# Tuning a minibinder against a Streptomyces NERD domain-containing protein

A tryptophan on a β-strand stood out in this site, with a binder helix and a binder strand both resting against it. The target was a NERD domain-containing protein from Streptomyces, and the binder was a 94-residue miniprotein.

Target sequence: MPIGTTHLLVAELRGDLLVPWGPIQNGQAPEQAAQNVLLGTPSGVPVFRRVAVDWVQMRRRQIFTHVVATKPLTRADTAPLTYRDGRADLCVLPTARATLALPAPARARVRAGLKALADGEMAYLEAGIVSRTESTRPSG

Starting binder: SEEIEITFTLAELEKEYDKEESKFYKEEELSPEEKEEELRELEEIARKLSKKLGSPVIHYQREMKLLDPDGREYTMEQEGDTFRFRLRPEEEEQ

Folding the sequences together gives this model.
């Protein structure tokens, strides 16, 4: 049984919630990198698709945060998983409450990503504000 | 013509990400009424997901691109927890 459609898997560190994240190597697709954000399986966590990308630019830096959805996980699937920061604990929490409890940057990204996932779209954000969306449905 | 290299550890990148986010994403206190409305909207999104897909897990994948003053992008390589940004030598590709 997958963890319910009303739950997210998040991490808690020192009382603060965070979205598990990892870096991308040069040339690596976000979906490939996402398979290894959580540890504890030999094949990585199965990925469904990227649902959003958030972009901020300062002076000479551009930061891209790609939001990637996994395939549904069961409670048993989550049991061996750990996060790279061993001080953090993984938690399965109700989606709406977990999203609301995230810090503002993560809340904006997760809200947009979940909506895009539900709508069959890809969301493009600029500093947490959706600027456009794009259908992910292939023709034919 | 001389290659420029800037190196970050993963911990230093996390600090850079936090620094950038603090400039654009301000935490704000929501009134009880605002929290209730936000919760309601998020619950509707979750209901829509329950009808279409299973319960997704959301992960971030993050990258930083460094630019020089002319807009040229540094290349980035990772080795373990070390991230090296190198400015490519000028070259013309035809």

All structures and effects described here came from computer prediction, not measurement.

The binder's second strand ran between the target's W21 strand and its 62–70 strand, pairing with both. Helix 1 lay across target W21, I63 and M58, while helix 2 covered the target helices around L100 and L114. Each round mutated the parent, the best design so far. Mutated positions always belong to the binder.

## The flanking helices

Round 1 combined F to Y at position 24 with Q to R at position 78, and was predicted to be harmless, leaving the parent in place. The tyrosine still lay against target V56 and M58 but lost A127, while the arginine settled against target Q25. Neither the hydroxyl nor the charge found a steady polar partner.

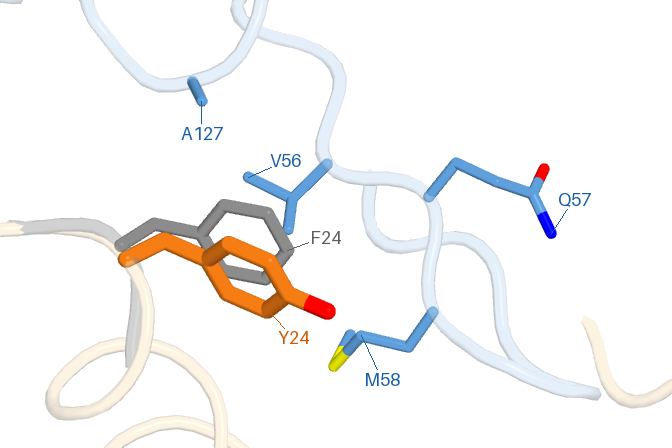
F to Y at position 24 near target V56, M58 and A127, with the old side chain gray, the new one orange and the target blue. In every panel, a dashed line is a polar contact in that particular model; the text counts only contacts that most of the models share.

In round 2, K to H at position 48 and L to F at position 66 were disfavored by the calculation and dropped. The histidine gave up a salt bridge to target D119 and hydrogen-bonded to the A118 backbone. The phenylalanine leaned on target R61, as leucine had. Elsewhere, binder L10 lost target W21, so the cost had no single evident source.

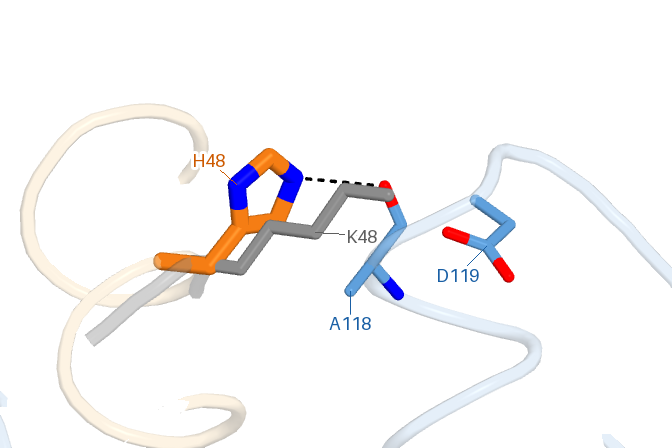
K to H at position 48 beside target A118 and D119.

Round 3 brought E to K at position 16, F to M at position 24 and L to Y at position 49. Predicted affinity fell, and the parent stayed. A salt bridge to target R61 became a pairing of like charges, the methionine lost target A127, and the bulkier tyrosine lost target L114. Repulsion and a poorer hydrophobic fit were both plausible causes.

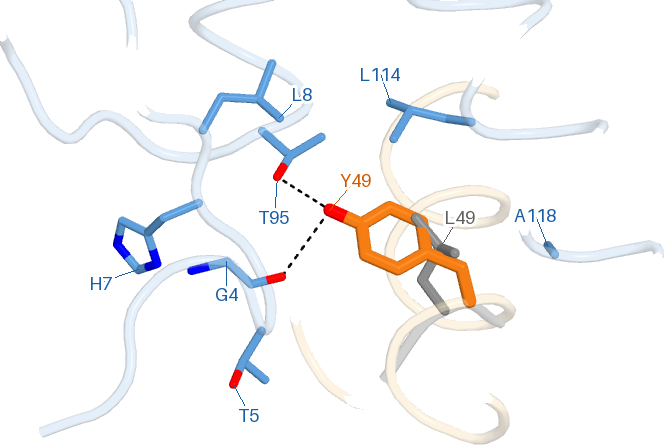
L to Y at position 49 among target T95, L114 and A118.

The calculation disfavored round 4, E to Y at position 21 with L to M at position 66, so neither was kept. The tyrosine replaced a salt bridge to target R109 with hydrogen bonds to D54 and R109, while the methionine only grazed target R61. Binder R62 also lost its hydrogen bond to target T65. The new bonds apparently did not cover the losses.

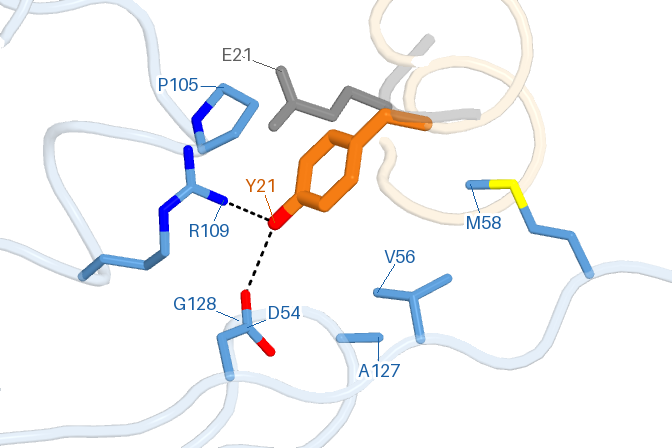
E to Y at position 21 near target D54, V56, P105 and R109.

Round 5, Y to V at position 17 with F to E at position 24, was predicted to be harmful and was discarded. The short valine kept target I63 but no longer reached W21. The glutamate made little contact with the nonpolar patch around target V56. Uncovering the tryptophan or putting a charge by that patch could have been responsible.

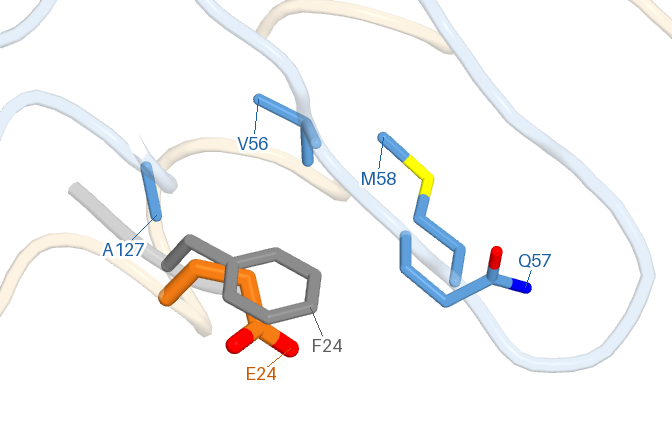
F to E at position 24 near target V56, M58 and A127.

## The central strand and its neighbors

Round 6 paired Y to M at position 17 with H to F at position 59. Predicted affinity rose, and this became the parent. Methionine preserved the contacts with target W21 and I63. Histidine had hydrogen-bonded to the target A34 backbone in an otherwise greasy pocket of V37, L38 and V45. Phenylalanine gave up that bond but also reached target P20 and T70. A nonpolar ring probably suited the pocket better, though the mutations were not tested separately.

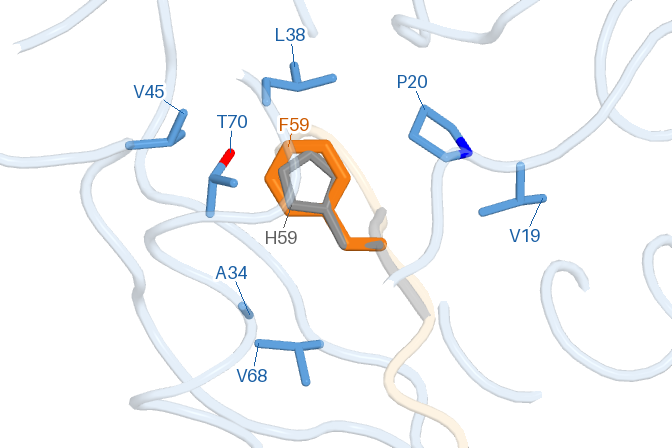
H to F at position 59 among target P20, A34, L38, V45 and T70.

In round 7, R to M at position 62, M to L at position 64 and L to K at position 67 were strongly disfavored by the calculation and rejected. Methionine kept the arginine's backbone pairing but lost its hydrogen bond to target T65. The leucine lost target R61, and the lysine lost Q62. Removing a positive charge near target R109 might have looked attractive, but any benefit was apparently outweighed.

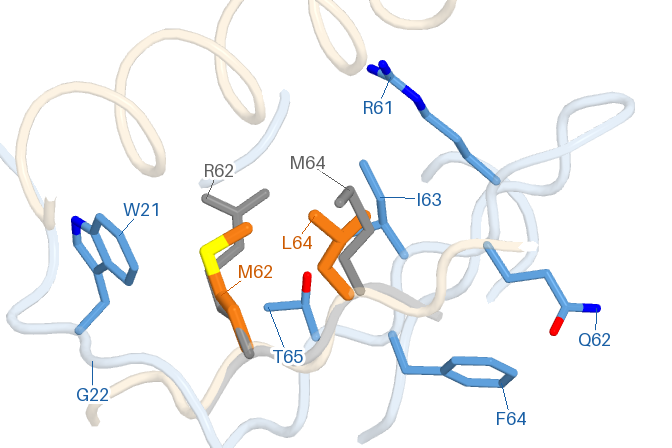
R to M at position 62 and M to L at position 64 near target W21, R61, I63 and T65.

Round 8 made A to D at position 11 and K to V at position 48. The pair was predicted to be helpful and was carried forward. Alanine had no steady partner, whereas aspartate formed a salt bridge with target R87, although that link came and went in later models. Valine stayed against target A118 without the bridge to D119. That bridge therefore seemed dispensable, and a doubtful explanation for round 2.

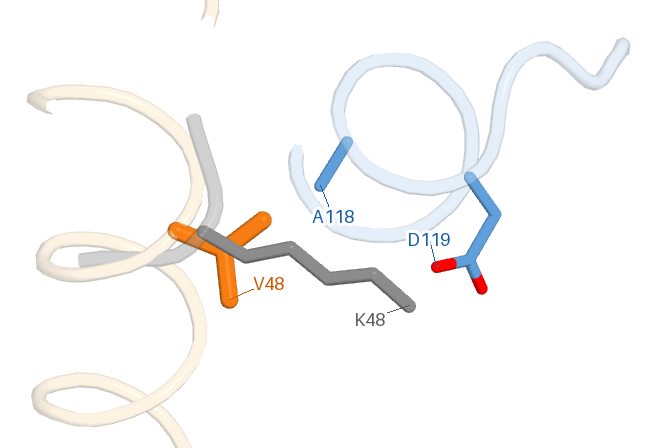
K to V at position 48 beside target A118 and D119.

Round 9 introduced V to K at position 57, Y to L at position 60 and Q to L at position 61. The calculation favored them, giving a new parent. The lysine stretched along target H7, L8 and L9 and hydrogen-bonded to the H7 backbone. Leucine at 60 let go of target A106 and R109 but held V19, W21, T65 and V67. At 61, glutamine had touched target I24 and A33, and leucine extended this to G22, P30, A34, V37 and V68. Filling that nonpolar pocket was a likely contributor, though credit could not be divided.

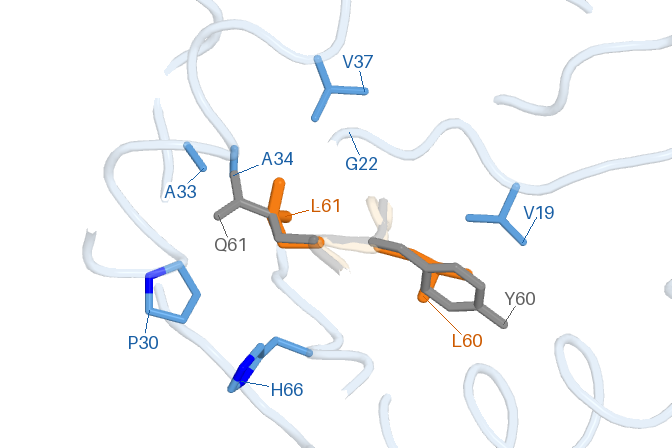
Y to L at position 60 and Q to L at position 61 near target V19, P30, A33, A34 and V37.

## The loops and the strand's pockets

Predicted affinity held steady in round 10, with E to D at position 21, K to R at position 57 and D to L at position 68, so the parent stayed. The shorter acid still bridged to target R109. Arginine kept the backbone pairing with target T70 and added a hydrogen bond to the L73 backbone. Position 68 only brushed target R60 either way.

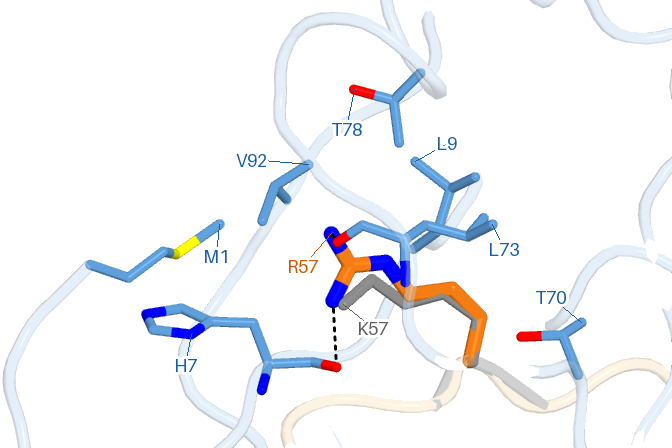
K to R at position 57 near target H7, L9, T70 and L73.

Round 11, Y to N at position 25 with K to Y at position 26, was predicted to be harmless but was not adopted. The asparagine had no steady contact. However, the new tyrosine took over the old one's hydrogen bonds to target D54 and R109 and its packing against P105, A127 and G128. The loop could apparently supply this ring from either position.

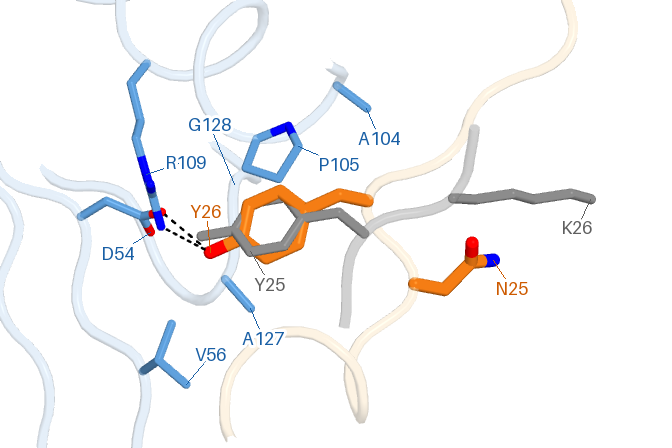
Y to N at position 25 and K to Y at position 26 near target D54, P105 and R109.

Round 12 combined E to K at position 21, I to D at position 45 and R to L at position 62. Predicted affinity fell sharply, and all were discarded. The lysine lost the bridge to target R109, and the aspartate lost the isoleucine's packing on target L114 and K115. The binder also shifted: position 62 left target W21 and T65 to pair with V68, formerly the partner of binder F59. The strand had apparently slipped out of register, though no one mutation could be blamed.

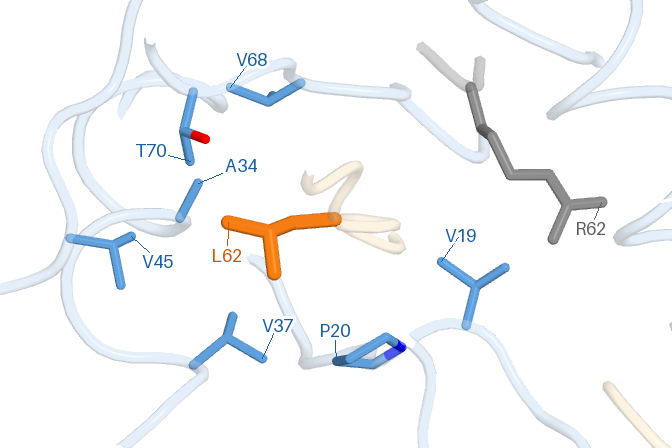
R to L at position 62 near target P20, A34, V37 and V68, with the old binder laid onto the new pose.

In round 13, G to V at position 54 and L to H at position 61 were predicted to be harmful and were dropped. The valine found no steady partner where glycine had skimmed target T6 and P72. Histidine hydrogen-bonded to the target backbone at G22, A33 and A34 but lost P30 and V68, and helix 2 lost some packing on target L100 and L114. A polar ring may have suited the pocket poorly, or valine may have strained the loop.

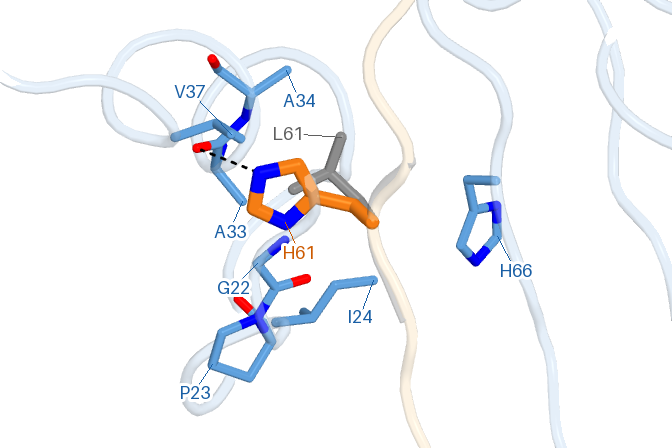
L to H at position 61 among target G22, I24, A33, A34 and V37.

## Around the rim and back along the strand

The calculation was indifferent to round 14, F to A at position 24 with K to E at position 52, and the parent remained. Alanine kept target M58 but lost V56, and glutamate lost the hydrogen bond to the target A118 backbone. Since the ring at 24 appeared expendable, its removal alone was unlikely to explain rounds 3 and 5.

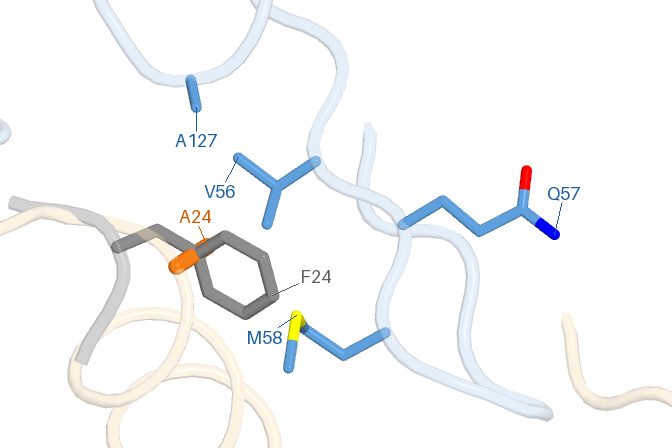
F to A at position 24 near target V56 and M58.

Round 15 tried E to T at position 20 and K to Y at position 57, which left predicted affinity about level and were not kept. Threonine added target R61 and I63 to the existing M58 contact. Tyrosine traded the hydrogen bond to target H7 for contact with T78, while the backbone pairing with T70 persisted.

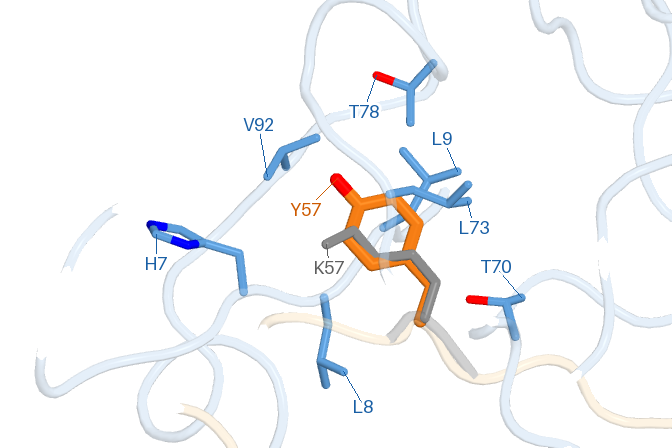
K to Y at position 57 near target H7, L9, L73 and T78.

Round 16, L to I at position 10 and L to T at position 67, was predicted to be harmless, and the parent stood. Isoleucine lost target W21 but retained P23 and R84. Threonine stopped packing against target R60 yet kept its backbone hydrogen bond there, which may have been the contact that mattered.

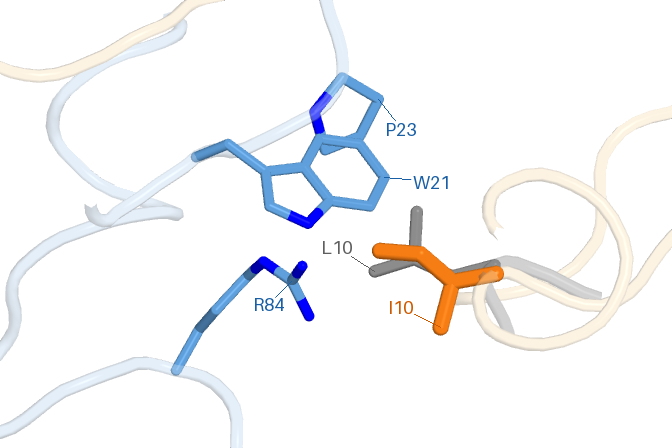
L to I at position 10 near target W21, P23 and R84.

In round 17, K to T at position 57, L to F at position 60 and L to I at position 61 were neither favored nor disfavored by the calculation, and none was retained. Threonine touched less of the target but still paired with T70. Phenylalanine reached target A106, R109 and V110, while isoleucine held most of its pocket, losing V37 and V68. Both strand positions seemed to accept more than one hydrophobic shape.

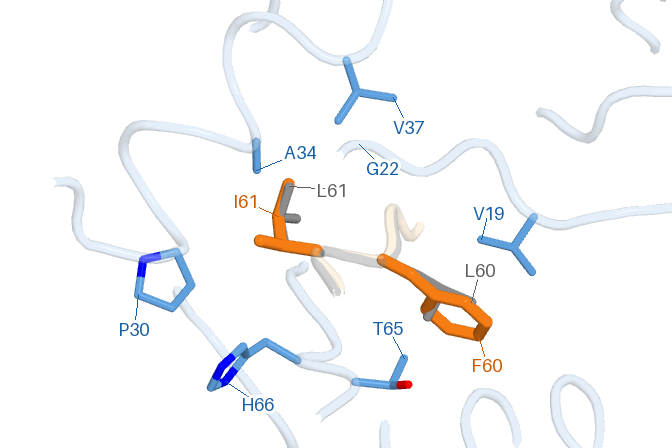
L to F at position 60 and L to I at position 61 near target V19, P30, A34 and T65.

Round 18 made F to L at position 24 and L to G at position 53. Predicted affinity hardly moved, so the parent stayed. Leucine kept target M58 but lost V56, and glycine gave up target F48 and L117 entirely. The contacts did not explain why that loss was tolerated.

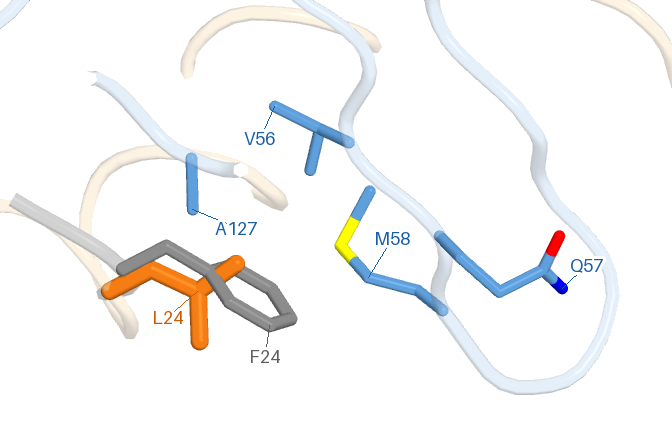
F to L at position 24 near target V56 and M58.

## What the target asked of a binder

The best design came from round 9 and carried the mutations of rounds 6, 8 and 9. Its predicted affinity was far above that of the start, and its interface was modelled with confidence.

Final binder: SEEIEITFTLDELEKEMDKEESKFYKEEELSPEEKEEELRELEEIARVLSKKLGSPKIFLLREMKLLDPDGREYTMEQEGDTFRFRLRPEEEEQ

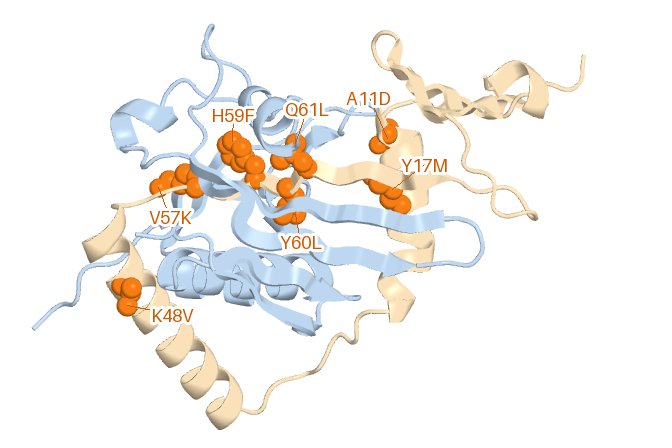
The final complex, with the target pale blue, the binder pale orange and side chains that differ from the start as orange spheres.

The predictions favored a binder strand paired on both edges, with hydrophobic side chains at its center: phenylalanine at 59 against target V37, L38 and V45, leucine or phenylalanine at 60 beside W21, and leucine or isoleucine at 61 against I24, P30 and A34. They also favored keeping binder R62 by target T65, since both rounds that replaced it fared very badly, albeit with other mutations present.

On the flanks, the favored designs had a side chain at 17 long enough to reach target W21, acids at 16 and 21 facing target R61 and R109, a loop tyrosine by target D54, and aliphatic residues at 45 and 49 against target L114. Position 57 tolerated varied side chains, and 24 accepted several uncharged ones.

The features to avoid, each inferred from combined mutations, were lysines facing those target arginines, acids on the nonpolar patches at binder positions 24 and 45, and a polar ring in the pockets at 59 and 61, even when it offered extra hydrogen bonds.